The target is a YlxP-like protein: MFVAIVCCELHLPHAGSLKSKRRVVRSLLDRLHERARVSVAETAFHDLHQRAEIGIAAVAAQAGGLERLCDELRRLVEAEPEAVVTRWDAQLLEEAP

The starting minibinder is: MKEKKLYFIDILINVVEAHAKFEKDPERLKQLFETHVKAMRVLLSYVDSEKLKEKYEEIKNSPADMDKEKRKAIVELLESLREAIRSQ

Predicted structure:
């Protein structure tokens, strides 16, 4: 079994309030949940309206499938017109024999 | 490889704690629980501790909900796994 974690940082240049930032982030979280069975949340910068951090956790039997999933999720987040991805750190860990 | 496992643990803690504050959808909370149980199983495979295995089994066999008590138990196990790995 493999586990993947992603730490994704976002800049939201057009968000003028916490309300508008939270709408964008919630929409991203919803789309991530709809695309795959993942655990995902906004993990930092909750009180800043132009910055967010999203954490993602996923599991699979095979590393290749999990790597492709992480790439797909990155493309989904990068397609959001209201946010710019400033950091994408994805790592995998295999269960010990 | 030690630093990678510690980093995994930090992200898993951050995700479960953030979910508790902001997520209310029961199906998404169930996914959070199931994902974290499997992730903790992977981390536990690098640790030789019957105490932590027993705690893991208690959480794994509990209902797949994510109330405050369950989140606290998951964070406590993750913190204990972090300490066990750090001391290796």
């Amino acid at each position: 079994m493999f586990v993947a974690i992603v730490c994704c940082e976002l800049h939201l240049p057009h968000a003028g309030s916490l309300k508008s930032k939270r709408r964008v982030v919630r929409s991203l979280l919803d789309r991530l949940h709809e695309r795959a069975r993942v655990s995902v949340a906004e993990t930092a910068f909750h009180d800043l309206h132009q910055r967010a951090e999203i954490g993602i956790a996923a599991v699979a039997a095979q590393a290749g499938g999990l790597e492709r999933l992480c790439d797909e999720l990155r493309r989904l987040v990068e397609a959001e017109p209201e946010a710019v991805v400033t950091r994408w750190d994805a790592q995998l860990l295999e269960e010990a024999p | 490889m030690k630093e990678k496992k510690l980093y995994f643990i930090d992200i898993l803690i951050n995700v479960v704690e953030a979910h508790a504050k902001f997520e209310k959808d029961p199906e998404r909370l169930k996914q959070l629980f199931e994902t974290h149980v499997k992730a903790m199983r992977v981390l536990l495979s690098y640790v030789d501790s019957e105490k932590l295995k027993e705690k893991y089994e208690e959480i794994k066999n509990s209902p797949a909900d994510m109330d405050k008590e369950k989140r606290k138990a998951i964070v406590e196990l993750l913190e204990s796994l972090r300490e066990a790995i750090r001391s290796q």

All structures and binding effects described here are computed, and none of the binders has been made or tested.

Relative to the starting design, which is the initial reference, Glu23Met with Glu34Ile seems to leave predicted complex formation unaffected. Binder Glu23, in a loop, only grazes target His33, while Glu34 in helix 2 forms a salt bridge with target Arg37. Neither hydrophobic replacement finds a steady partner, and binder Phe22 leaves target His46. The Glu34 salt bridge appears dispensable, but the reference is unchanged.

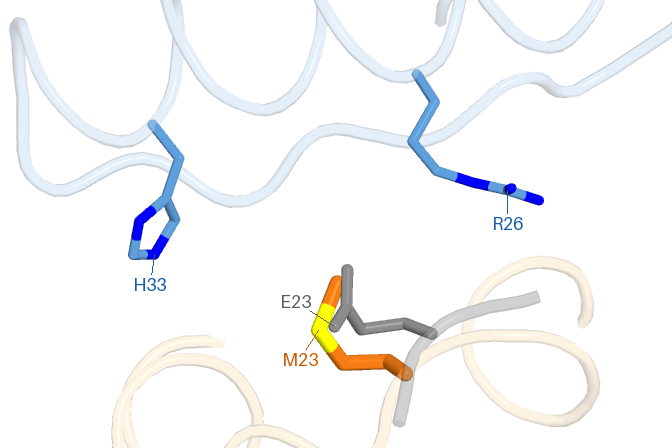
Binder Glu23Met near target Arg26 and His33, with the old side chain in gray, the new one in orange and target residues in blue. Throughout, dashed lines are the polar contacts of just the one model drawn; the text follows the consensus of the predictions, so the two can differ.

With Tyr7Arg in helix 1, affinity is predicted to decrease. The tyrosine lies against target Ile5, Asp89 and Gln91 and hydrogen-bonds to Asp89. Arginine makes a salt bridge with Asp89 but gives up the ring's packing and brings a positive charge close to target Arg87. Binder Phe8 and Ile11 also lose target Ala4 and Cys7, respectively. Lost packing and repulsion may outweigh the new ion pair, and the mutant is dropped.

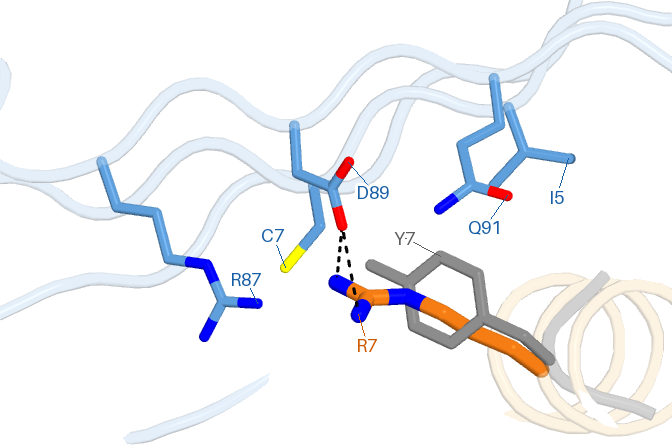
Binder Tyr7Arg with target Ile5, Arg87, Asp89 and Gln91.

For Tyr7Leu with Arg41Glu, the predicted call is far worse binding. The mutant cannot be placed reliably on the target, so its contacts are unknown. Leucine cannot supply the tyrosine's hydrogen bond to target Asp89, and glutamate in helix 2 could turn a salt bridge with target Glu95 into repulsion. Either substitution may contribute, and neither is kept.

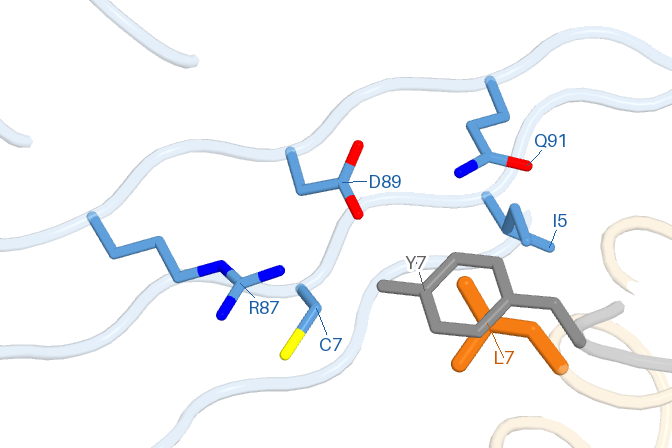
Binder Tyr7Leu with target Ile5, Asp89 and Gln91.

In modelled binding, Phe22Tyr with Tyr46Leu makes the binder inferior to the reference. In helix 1, Phe22 rests on target His46, whereas tyrosine merely brushes target Arg26. In helix 2, Tyr46 covers target Leu93 and Ala96 and hydrogen-bonds to the Glu94 backbone, whereas leucine hardly reaches them. Binder Lys4 picks up Leu93, but both substituted sites loosen and their effects cannot be separated. The reference stands.

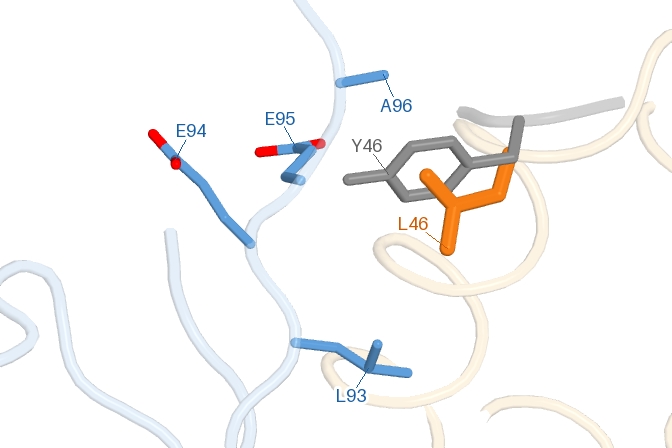
Binder Tyr46Leu with target Leu93, Glu94 and Ala96.

Relative to the reference, Arg41Phe seems to leave computed complex formation unaffected. The ring still lies against target Glu95 but cannot form the arginine's salt bridge, and binder Lys38 loses target Met1. The ion pair apparently adds little net benefit. The substitution is not carried forward.

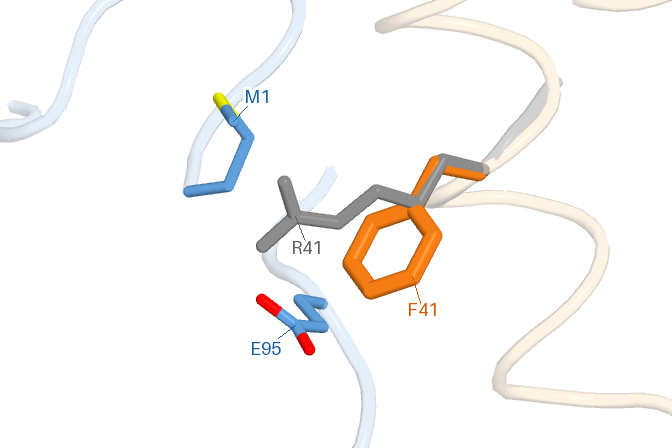
Binder Arg41Phe with target Met1 and Glu95.

With Val15Ile in helix 1, affinity is expected to increase. Valine contacts Ser39 and Gly55 in the target's strands, while isoleucine contacts Gly55 and Ile56. Glycine has no side chain, so it plausibly leaves room on the sheet that the extra carbon of isoleucine helps fill. This mutant becomes the reference.

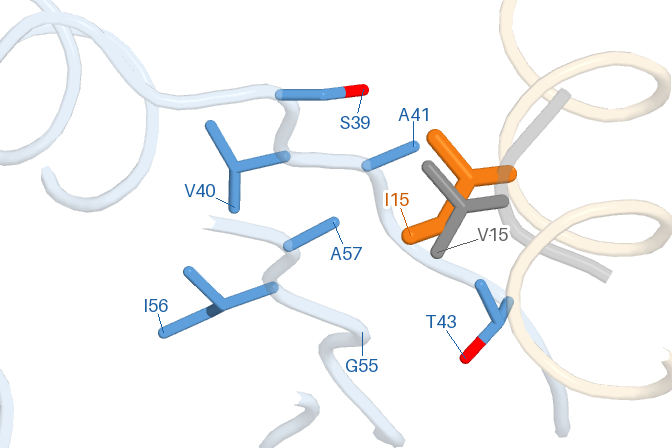
Binder Val15Ile with target Ser39, Gly55 and Ile56.

For Tyr46Asn, the prediction is worse binding. The short amide only skims target Glu94 and Ala96, losing the ring's packing and its backbone hydrogen bond, although binder Leu43 now meets target Leu93. As with the earlier leucine, the side chain probably lacks the reach to engage the end of this strand. Tyr46 is retained.

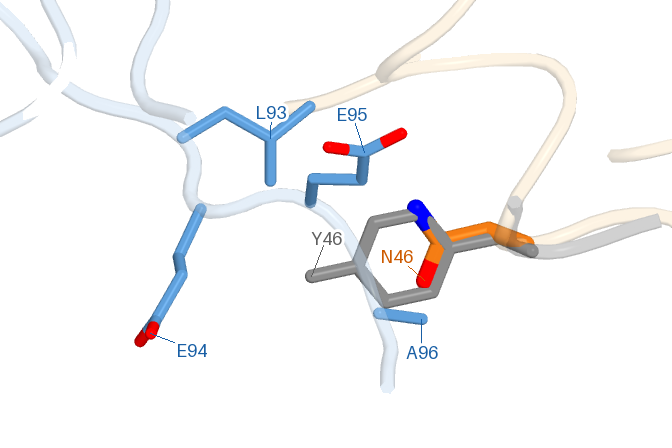
Binder Tyr46Asn with target Leu93, Glu94 and Ala96.

In predicted binding, Arg41Val puts the binder on par with the reference. Arginine here touches target Met1 and pairs with Glu95, while valine scarcely reaches Glu95. Binder Lys38 also loses Met1, and binder Gln31 gains a hydrogen bond to target His33. The salt bridge again looks optional, and the reference stays the same.

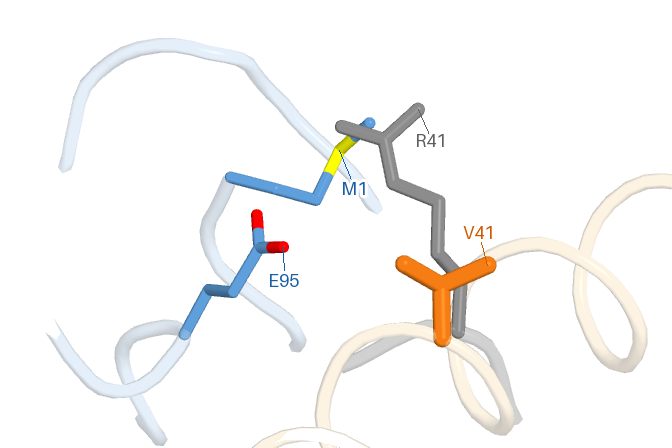
Binder Arg41Val with target Met1 and Glu95.

Relative to the reference, Val42Arg with Tyr46Val is predicted to strongly disfavor complex formation. No dependable bound arrangement emerges. In the reference, Val42 of helix 2 nestles among target Met1, Val3, Leu93 and Glu95, a largely nonpolar site that probably suits a long, charged residue poorly. Valine at binder position 46 also removes the ring and hydroxyl, so the loss cannot be assigned to arginine alone. Both substitutions are discarded.

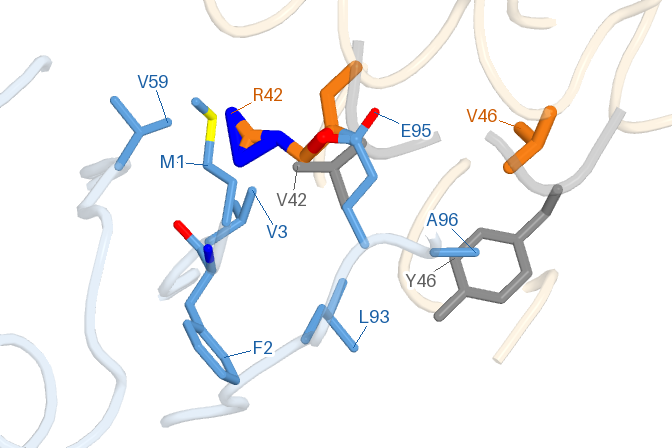
Binder Val42Arg and Tyr46Val with target Met1, Val3, Leu93, Glu95 and Ala96.

With Leu12Tyr in helix 1, affinity is expected to fall. Tyrosine keeps the leucine's contact with target Ile5 and adds Ala57, while binder His19 gains target Ser39 and binder Arg28 hydrogen-bonds to target His33. However, binder Phe8 and Arg28 lose packing against target Leu92 and Asp30, respectively, and binder Glu27 loses its salt bridge to target Arg37. The bulky ring may shift how the helices sit. Leu12 stays.

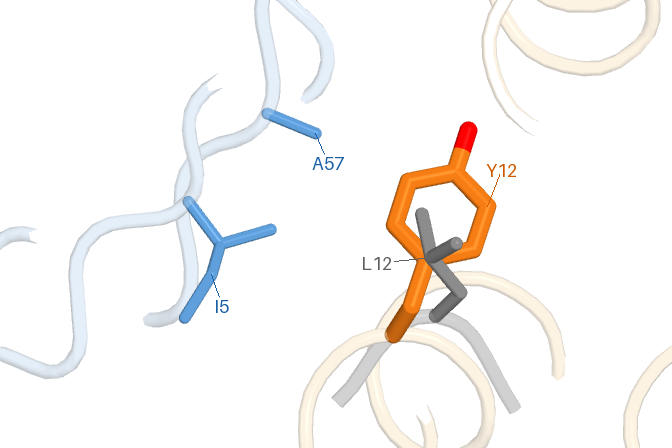
Binder Leu12Tyr with target Ile5 and Ala57.

For His36Asn in helix 2, the computed call is better binding. Histidine makes only glancing contact with target Ser39, whereas asparagine hydrogen-bonds to it, suggesting that the compact amide fits this polar spot better. Binder Glu23 gains a salt bridge with target Arg26, and binder Gln31 and Leu32 engage target His33. In exchange, binder Leu12, Glu27 and Thr35 lose their respective interactions with target Ile5, Arg37 and Ala57. Asn36 joins Ile15 in the new reference.

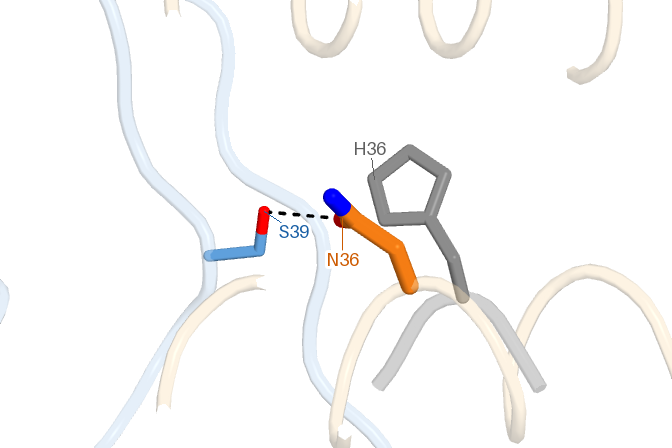
Binder His36Asn with target Ser39.

In modelled binding, Thr35Val in helix 2 leaves the binder level with the reference. Threonine hydrogen-bonds to the backbone of target Arg37 and touches Ser39. The similarly shaped valine instead lies against target Arg37, Val38 and Ser39, and binder Ile11 gains target Cys7. Added packing may offset the lost hydrogen bond. Thr35 is retained.

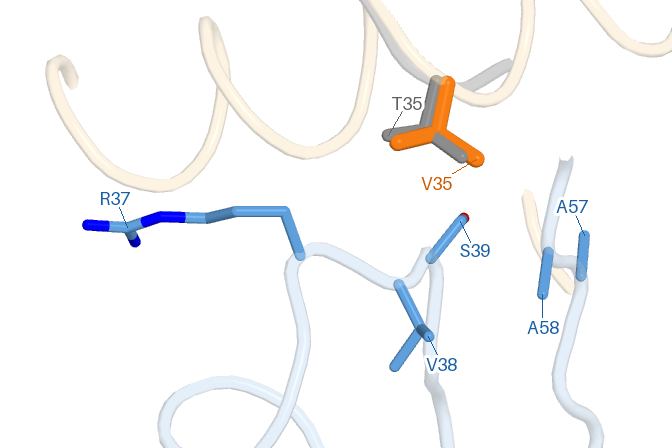
Binder Thr35Val with target Arg37, Val38 and Ser39.

Relative to the reference, His19Gln in helix 1 seems to make no difference to predicted complex formation. Glutamine preserves the histidine's hydrogen bond to the backbone of target Val40 and adds one to Ser39. Either polar side chain apparently satisfies this strand, and the reference keeps His19.

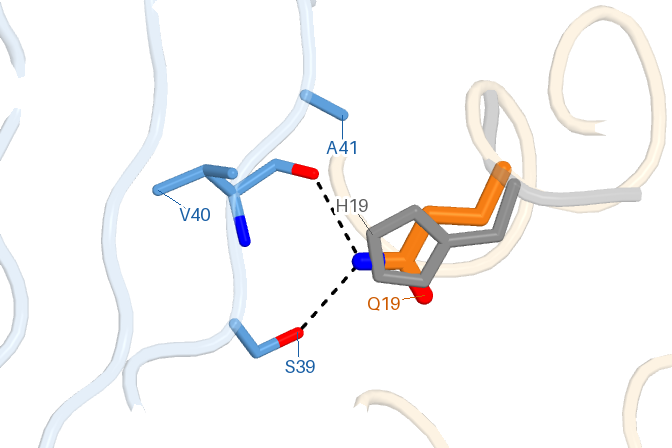
Binder His19Gln with target Ser39, Val40 and Ala41.

With Phe8Ala and Ala39Val together, affinity is predicted to rise. Phe8 in helix 1 spreads across target Val3 to Ile5 and Gln91 to Leu93, while alanine keeps only Ile5. In helix 2, valine settles onto target Val3 and Val59, which Ala39 hardly reaches. Binder Lys5 and Arg41 lose target Leu93 and Met1, respectively, and binder Gln31 loses its hydrogen bond to target His33. The contacts, mostly losses, do not readily explain the gain, though shifting bulk between the helices may improve the fit around Val3. Both substitutions enter the reference, with their separate contributions unknown.

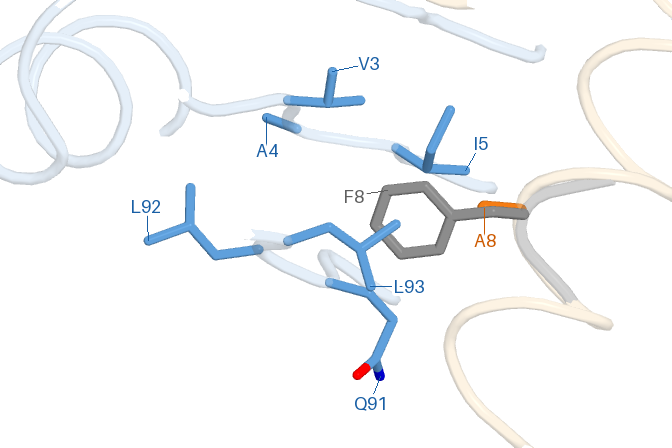
Binder Phe8Ala with target Val3, Ile5, Gln91 and Leu93.

For Tyr7Arg on this reference, the predicted call is no difference. Arginine again pairs with target Asp89 while sitting close to Arg87. This time it preserves packing against target Gln91, and the tyrosine has no Ile5 contact to lose, which may explain why the earlier penalty disappears. Binder Ala8 and Ile11 gain target Gln91 and Val6, respectively, while contacts around target His33 rearrange. Tyr7 stays.

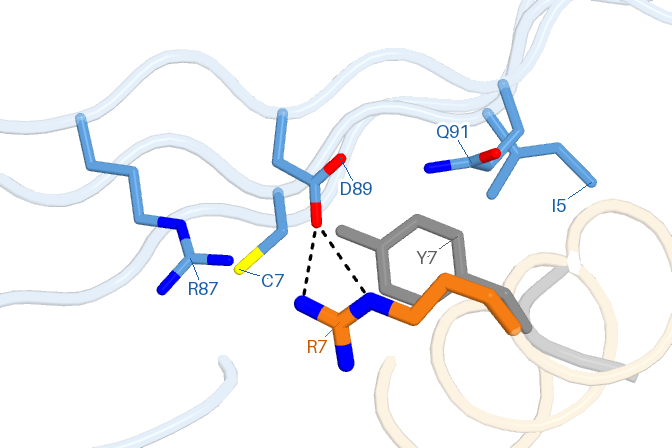
Binder Tyr7Arg with target Arg87, Asp89 and Gln91.

In computed binding, His19Gln with Leu32Ala is on par with the reference. Glutamine again hydrogen-bonds to target Ser39 and the Val40 backbone. In helix 2, alanine gives up the leucine's packing against target His33 and only brushes Ser39. Binder Glu23 loses its salt bridge to target Arg26, and binder Arg28 moves away from that like charge, trading its His33 hydrogen bond for packing against target Asp30. Binder Arg41 regains target Met1. These changes may balance, and neither substitution is adopted.

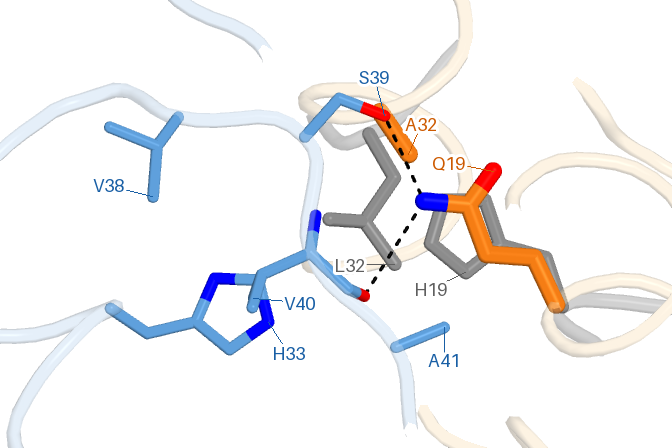
Binder His19Gln and Leu32Ala with target His33, Ser39 and Val40.

The best design overall carries Phe8Ala, Val15Ile, His36Asn and Ala39Val, and is predicted to bind far better than the start, with a confidently modelled interface: MKEKKLYAIDILINIVEAHAKFEKDPERLKQLFETNVKVMRVLLSYVDSEKLKEKYEEIKNSPADMDKEKRKAIVELLESLREAIRSQ

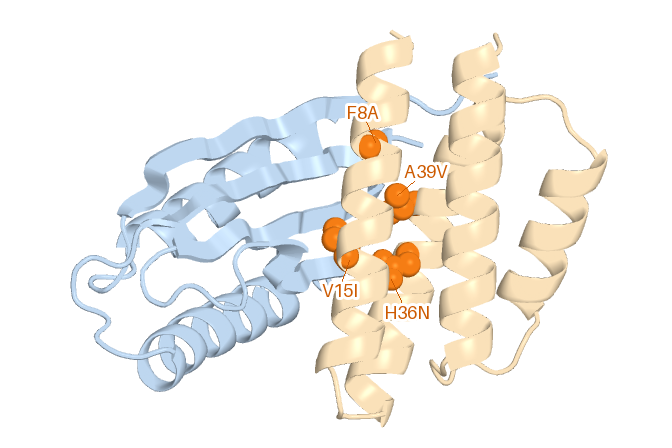
The final complex, with the target in pale blue, the binder in pale orange and side chains that differ from the start as orange spheres.

The predictions favor a binder that lays two helices across the target's strands with closely fitted nonpolar side chains. These include Ile15 over target Gly55 and Ile56, the combination of Ala8 and Val39 over target Ile5, Val3 and Val59, and Val42 beside target Met1 and Val3. They favor hydrogen-bonding residues nearby, with Asn36 at target Ser39 and histidine or glutamine at binder position 19 facing the target Val40 backbone. Binder position 46 does best with tyrosine, which reaches target Glu94 and Ala96. Binder Tyr7 is the consistent partner for target Asp89, since arginine matches it only in the later background.

The salt bridges from binder positions 34 and 41 appear optional, and position 35 accepts threonine or valine. The predictions argue against a bulky tyrosine at position 12 and against shortening Tyr46. They also caution against leucine at 7, glutamate at 41 and arginine at 42, although that evidence comes only from double mutants.